Q: What is the target, and where is the site?

A: It is a DinB-like domain-containing protein from the Bacteroidota/Chlorobiota group. The site spans helices and neighboring loops, mixing aromatic and charged residues. The structures are predictions, and every binding change comes from a computer model's assessment of them, not from measurement.

Q: Here is the target: MTARPRPEEYAPFYAGYIDAVPDVDLFETLETQPVELDQLLAEADPDYAYEPGKWAVLQVIQHMADTERVFAFRALWWARGETSPLAGFDQDDWMPHAPEQSLGEAFTEFLAIRASTLALFQPLAPEAWGRGGEASGHHMTVRAAAWVLAGHVEHHTRILRERYGLG

And the starting binder, a nanobody numbered sequentially along its chain: QVQLQESGGGLVQAGGSLRLSCAASGTIPSINVRGWYRQAPGKEREFVAAILRSGRTVYADSVKGRFTISRDNAKNTVYLQMNSLKPEDTAVYYCAVSEEDTLENESSIYWGQGTQVTVSS

Modelled complex:
């Protein structure tokens, strides 16, 4: 029964990610995305980047896993009533520290993270979805964090198809 | 290295209209969201309107029905049509864009220099 977050539930620069989420049940999206991503990656070259300075396919997957961990943690934090501000992150500062992995290993990590995300969200009480706090200097709710992590996968899946030529 | 140039601000009587423009130049990244924020003296900067990559528009409740955001992709320009202006709309209006390839990096939100809008009673 969770509606899309209202604009006041997130900083405007997340609006594109929120908008990318299909107009179906959020949990259906969260369950479908790993299957679609697996199919997309089936014959991918993990080292391919569409331009100099852009991430390789492997790095995109690693970024998706990292981002989901961040937003799931924020959702957990606020769902449990924590009010202390949380730090932001800089994906370009993180990427040089990413582990050496095969594409299969990175995707397996993503699957484990998504399973954890589903386990976090499925039992949440209705009132927990509206809780929130500050991250990276901006207000966000549990609901908004959930839509952002889903929309982030939609965004990168689109980029993998459109710019990396997958699928 | 994107550069944002706002224009169209000025002094207007209550009930009047203004149209703001924001032209992007320089090294233009893939842009996820284009928008407008405003800041009145002594207040925090607040969201006004945004237009998404899909073309969908989002508005703050305080301006909904009075302001319209639009874009011209060929000119890399976003517009804010402001109708039925009130003294409460007096602020510096900032153009903002967020880069498609960034999620959380605050340095990836590019701001213009701002244009003053003053609504006299």

What does Glu104Arg do in the binder's CDR3?

A: The starting design has no reliable placement on the target, so Glu104 has no assignable partners. Computed binding goes down. The mutant is also unplaced, leaving no contacts to explain the loss.

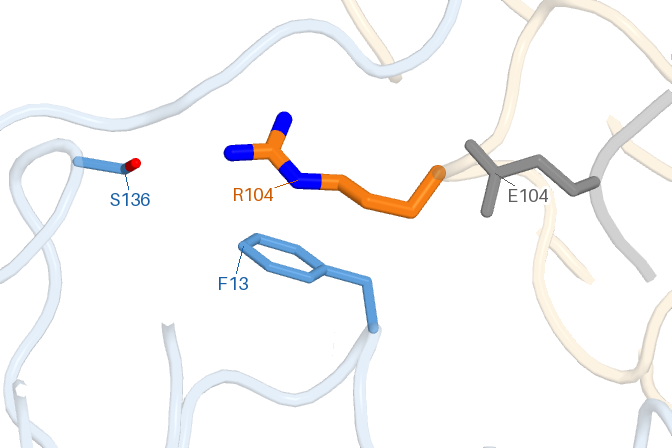
Glu104Arg near target Phe13 and Ser136, overlaid on the mutant's pose, with the old side chain gray, the new one orange and target residues blue. Each close-up shows one of several predicted models, with close polar atoms joined by dashes; the description keeps to bonds found in a majority of the models.

Q: What about Val58Leu in CDR2?

A: Val58 likewise has no assignable partners. The mutation is predicted to boost binding, and this design becomes the parent. The nanobody now settles into a credible position, with Leu58 against target Pro7. The longer side chain probably reaches a nonpolar patch more easily.

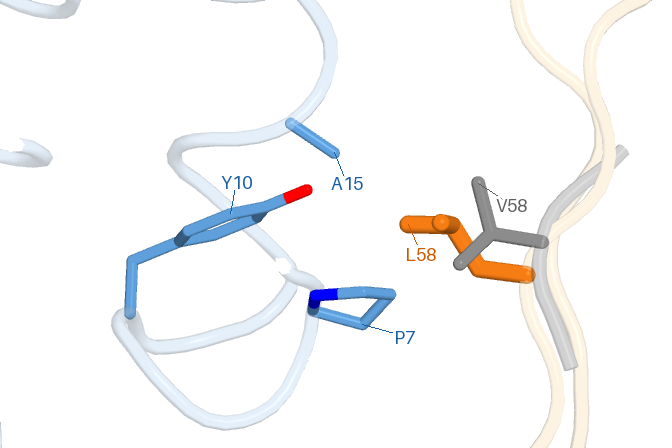
Val58Leu with target Pro7, Tyr10 and Ala15.

Q: And Pro29Ser+Ser30Asn+Ser107Lys?

A: In CDR1, Pro29 grazes target Arg163, while Ser30 brushes Arg158, Ile159 and Arg163. CDR3's Ser107 has no lasting partner. Computed binding is essentially unchanged, so the parent stays. Ser29 and Asn30 hydrogen-bond to Arg163 and Lys107 pairs with target Asp90, but binder Glu99 loses its salt bridge to target Lys54. These changes may cancel.

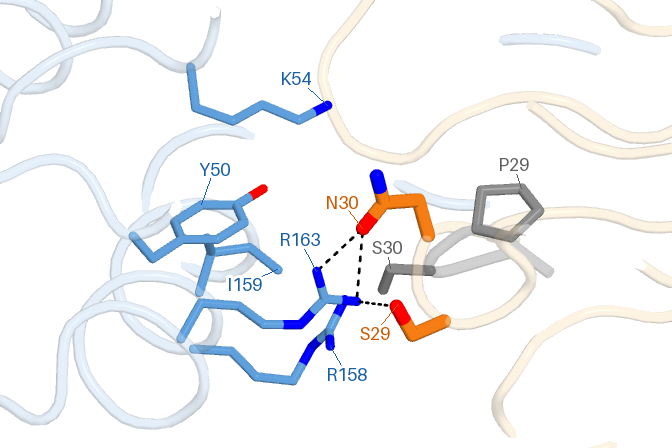
Pro29Ser and Ser30Asn near target Arg158, Ile159 and Arg163.

Q: How does Glu104Asp fare?

A: In the parent, Glu104 forms a salt bridge with target Arg74, lies against Tyr14 and Phe89, and hydrogen-bonds to Tyr14 and the Phe89 backbone. The result is a predicted loss, and the placement becomes uncertain. Aspartate keeps the charge but is one carbon shorter, probably too short for that network.

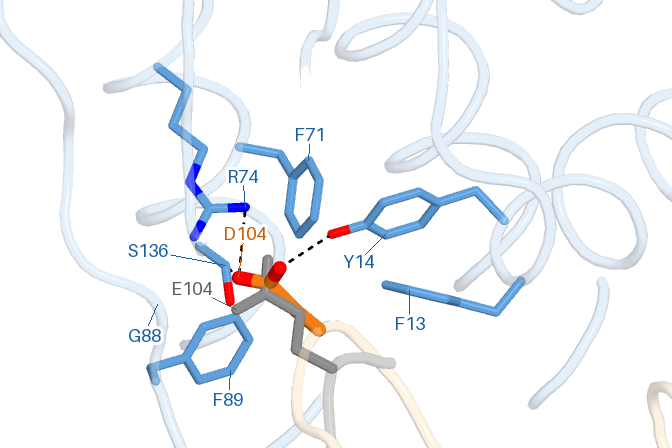
Glu104Asp with target Tyr14, Arg74 and Phe89.

Q: What about Asn32Gly+Asp101Leu+Glu104Asp?

A: CDR1's Asn32 skims target Gly16 and Tyr17, CDR3's Asp101 makes a backbone hydrogen bond with Gln91, and Glu104 holds the network just described. This design underperforms badly in silico and has no dependable pose. Glu104Asp is unfavorable alone, but the other mutations' shares cannot be separated.

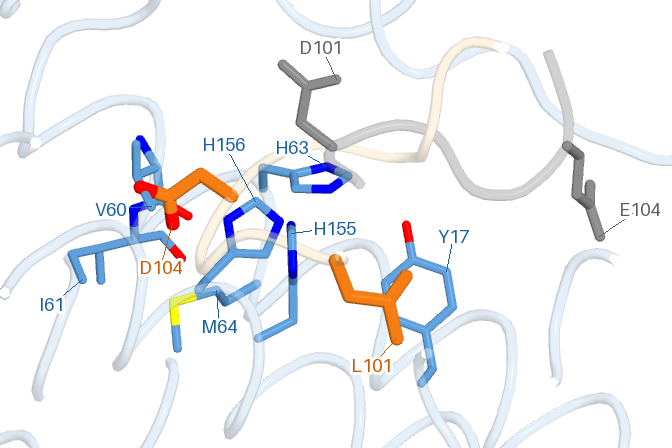
Asp101Leu and Glu104Asp, overlaid on the parent's pose near target Tyr17, His63 and His155.

Q: And Pro29Ser+Ser30Asn+Glu100Gly?

A: Pro29 and Ser30 make only their glancing contacts. CDR3's Glu100 pairs with target Arg158, rests on His155 and makes backbone hydrogen bonds with Tyr17 and His155. Computed binding goes up, and all three mutations carry forward. Ser29 hydrogen-bonds to Arg163, while Asn30 bonds to Tyr50 and touches Ile159. Gly100 keeps the Tyr17 bond, and binder Asn105 gains a bond to Asp90. Glycine may let the loop settle better, though this design doesn't isolate its effect.

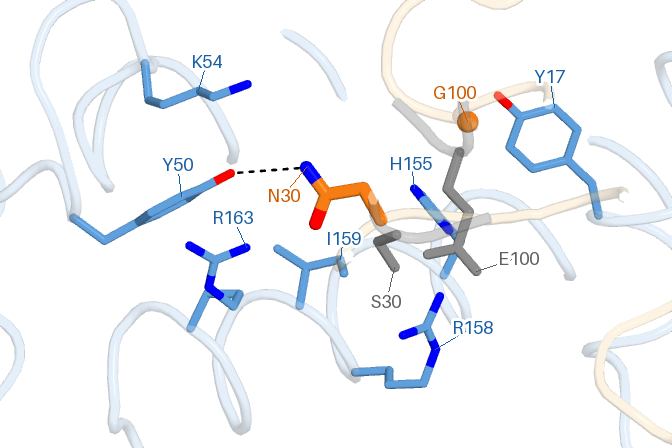
Ser30Asn and Glu100Gly with target Tyr17, Tyr50, Arg158 and Ile159.

Q: What does Glu104Asp do in this parent?

A: Glu104 still engages target Tyr14, Arg74 and Phe89. Computed binding goes down sharply, with no trustworthy placement. Again, reach appears to matter beyond charge.

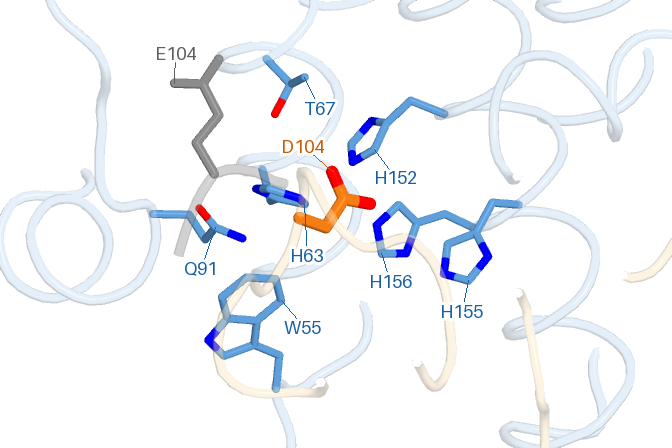
Glu104Asp, overlaid on the parent's pose, with target Trp55, His63 and Gln91.

Q: How about Arg53Gln in CDR2?

A: Arg53 forms a salt bridge with target Glu162 and lies against Arg158, despite their like charges. The mutation is computed to be strongly unfavorable, and the pose becomes unreliable. Losing arginine's charge and long contact surface plausibly outweighs any relief from repulsion.

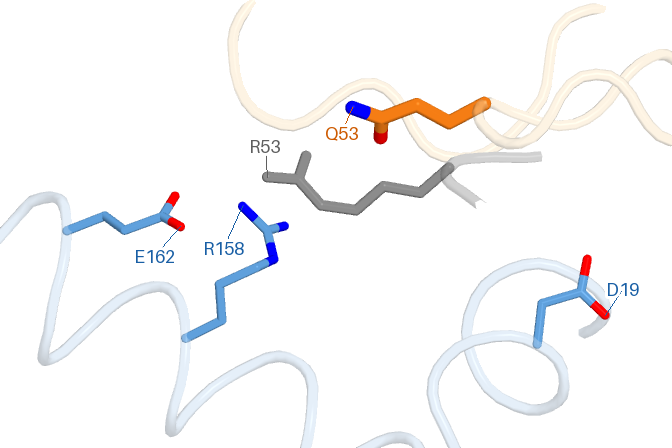
Arg53Gln with target Asp19, Arg158 and Glu162.

Q: And Ser98Ile in CDR3?

A: Ser98 has no consistent partner. The design outperforms the parent in silico and replaces it. Ile98 meets target Phe13, probably helping by covering its aromatic ring. Elsewhere, binder Leu103 reaches Tyr14, and Ser29 and Arg53 gain backbone hydrogen bonds with Arg158 and Asp19, respectively. Arg53 loses its Glu162 bridge, so that pairing seems dispensable.

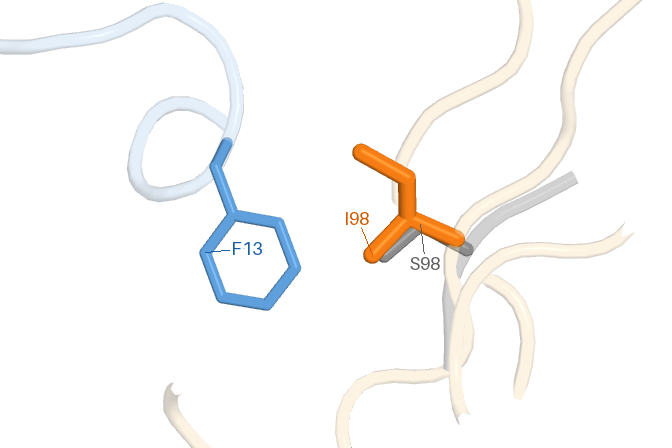
Ser98Ile with target Phe13.

Q: What does Leu103Arg do in the same loop?

A: Leu103 nestles among target Tyr14, Tyr17, Phe71 and His152, with a backbone hydrogen bond to Gln91. The mutation is predicted to diminish binding. Arg103 forms salt bridges with Asp90 and Asp92 but abandons the aromatic pocket, and binder Glu104 loses its Phe89 backbone bond. The new charge pairs apparently don't repay the lost nonpolar contact.

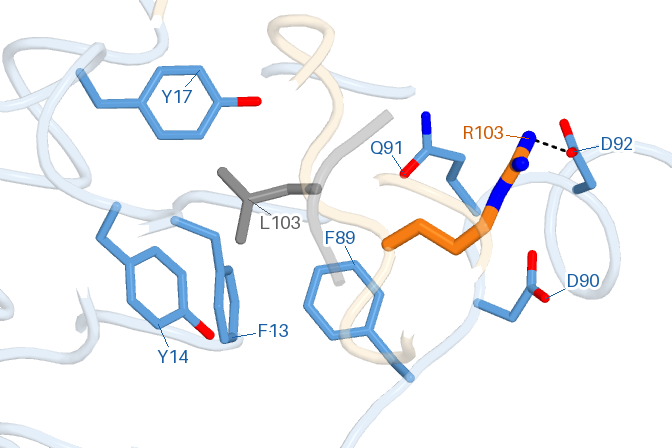
Leu103Arg with target Tyr14, Tyr17, Asp90 and Asp92.

Q: What about reverting with Asn30Ser?

A: Asn30 now hydrogen-bonds to target Tyr50 and Arg163 and leans on Ile159. Computed binding goes down. Ser30 only brushes His155 and Ile159, and binder Ile109 loses contact with Phe13. Asparagine's longer amide seems to reach partners that serine misses here.

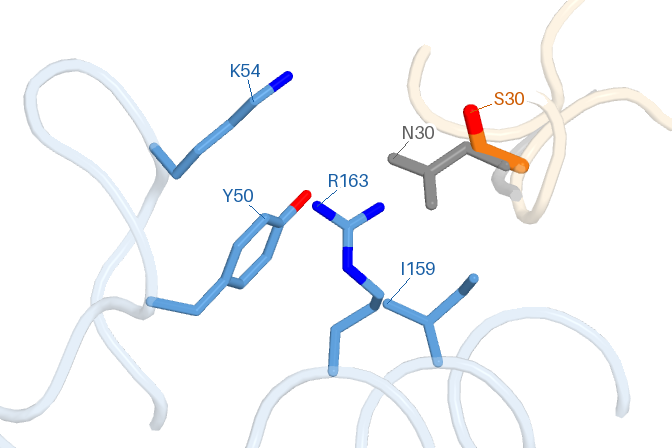
Asn30Ser with target Tyr50, Ile159 and Arg163.

Q: And Thr27Ile+Asn30Ser+Leu52Glu?

A: CDR1's Thr27 grazes target Arg163, Asn30 holds the same bonds, and CDR2's Leu52 covers Ala15 and Asp19. A large loss is predicted, with no settled pose. Asn30Ser is unfavorable alone, and Glu52 might repel Asp19, but the blame cannot be apportioned.

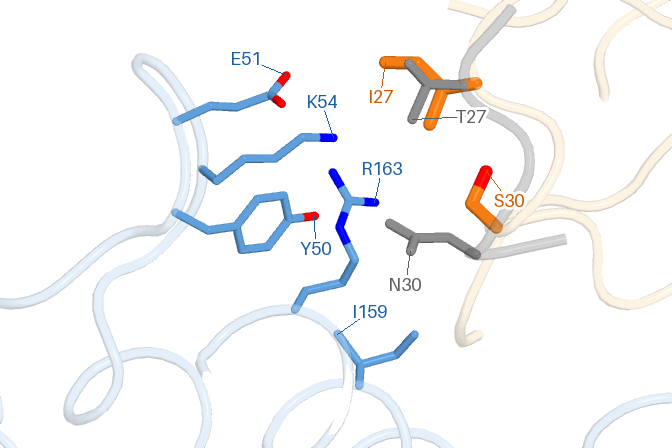
Thr27Ile and Asn30Ser, overlaid on the parent's pose near target Tyr50, Ile159 and Arg163.

Q: How does Asn32Asp fare?

A: Asn32 sits against target Gly16. This design underperforms in silico. Asp32 gains a hydrogen bond to His155 and a salt bridge with Arg158, but binder Ser29 and Arg53 lose their backbone bonds with Arg158 and Asp19. The new pairing may pull neighboring contacts out of alignment.

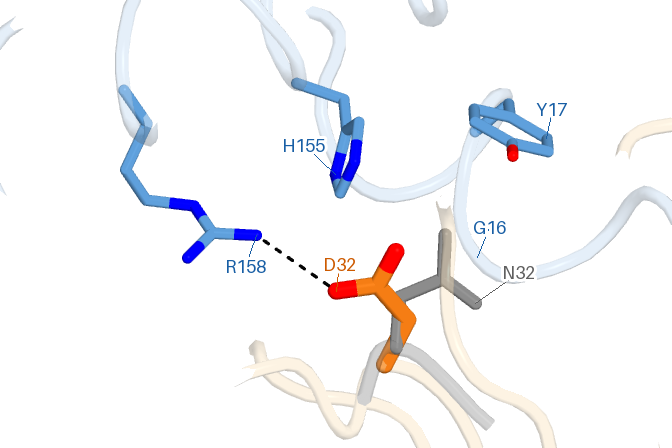
Asn32Asp with target Gly16, His155 and Arg158.

Q: What about Leu103Val?

A: Leu103 occupies the pocket of target Tyr14, Tyr17, Phe71 and His152. The outcome is a predicted gain, making this the parent. Val103 keeps Tyr17, Phe71 and His152 and adds Thr67, giving up Tyr14 and the Gln91 bond. Binder Asp101 now rests on His156, though Gly100 loses a backbone bond with His155. A smaller, still nonpolar side chain may seat the loop more snugly.

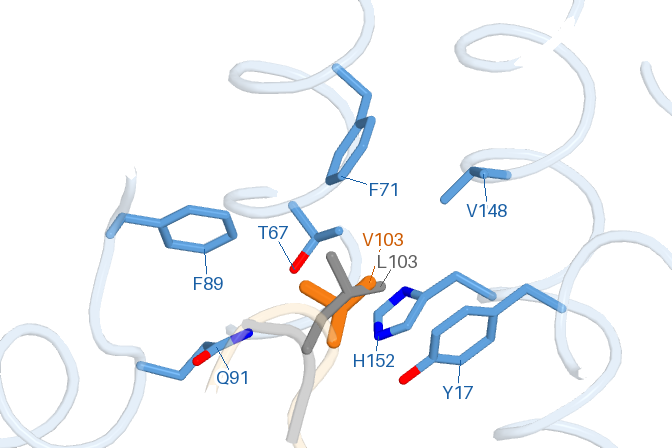
Leu103Val with target Tyr17, Thr67, Phe71 and His152.

Q: And Asn105Phe in CDR3?

A: Asn105 hydrogen-bonds to target Asp90. The mutation is computed to be unfavorable. Phe105 loses that bond and touches Phe13 instead. Binder Ile98 already contacts that ring, so more coverage may add little.

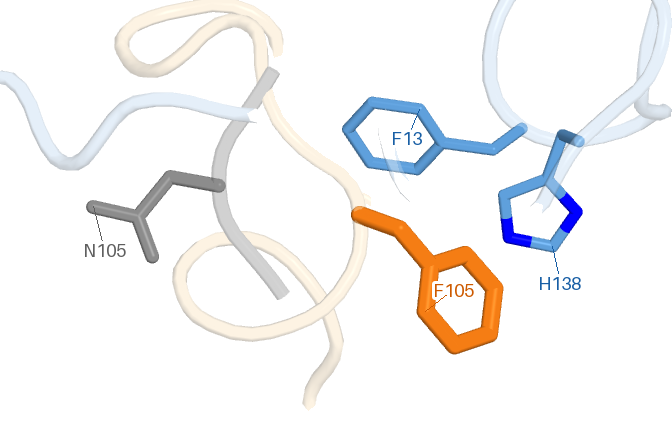
Asn105Phe, overlaid on the mutant's pose, with target Phe13 and His138.

Q: What does Ser54Asn do in CDR2?

A: Ser54 hydrogen-bonds to target Asp19 through both backbone and side chain. Computed binding goes down steeply, and the placement is no longer reliable. The larger amide probably cannot reproduce serine's close geometry.

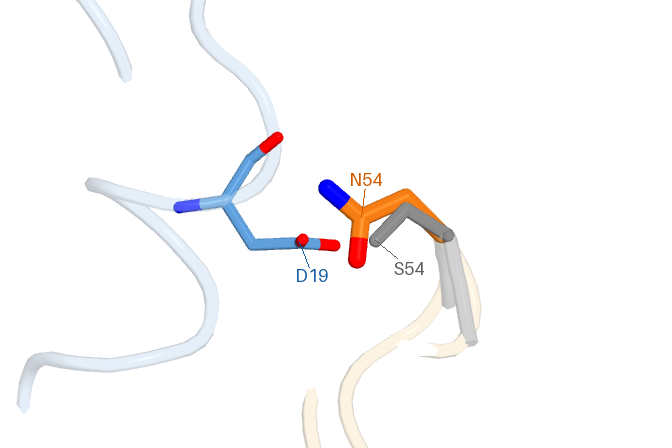
Ser54Asn, overlaid on the parent's pose, with target Asp19.

Q: Which design is best overall?

A: The one carrying Pro29Ser+Ser30Asn+Val58Leu+Ser98Ile+Glu100Gly+Leu103Val. It far outperforms the start in silico, with a confidently predicted interface.

Its sequence is: QVQLQESGGGLVQAGGSLRLSCAASGTISNINVRGWYRQAPGKEREFVAAILRSGRTLYADSVKGRFTISRDNAKNTVYLQMNSLKPEDTAVYYCAVIEGDTVENESSIYWGQGTQVTVSS

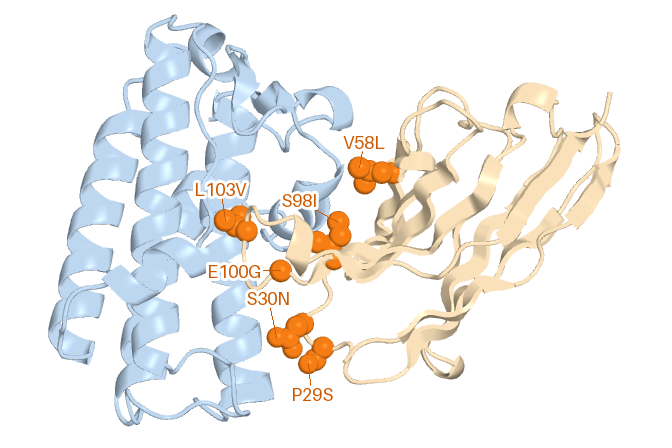
The final complex, with the target pale blue, the binder pale orange and side chains that differ from the start as orange spheres.

Q: What does this target want from a binder?

A: In CDR3, the predictions favor compact, nonpolar Val103 in the target's Tyr17, Phe71 and His152 pocket, and full-length Glu104 reaching Arg74, Tyr14 and Phe89. They also favor nonpolar Ile98 against Phe13 and polar Asn105 beside Asp90, while the backbone of binder residues 100 to 102 bonds to Tyr17 and nearby histidines.

In CDR2, they favor Leu58 against target Pro7, Tyr10 and Ala15, long Arg53 alongside Arg158, and small Ser54 bonding to Asp19, which binder Arg56 also pairs with. In CDR1, they favor neutral polar residues, particularly Asn30 reaching Tyr50 and Arg163.

They argue against shortening Glu104 or Asn30, replacing Arg53 with glutamine, or enlarging Ser54 or Asn105. New salt bridges from positions 32 and 103 also come with predicted losses, apparently because they displace better contacts.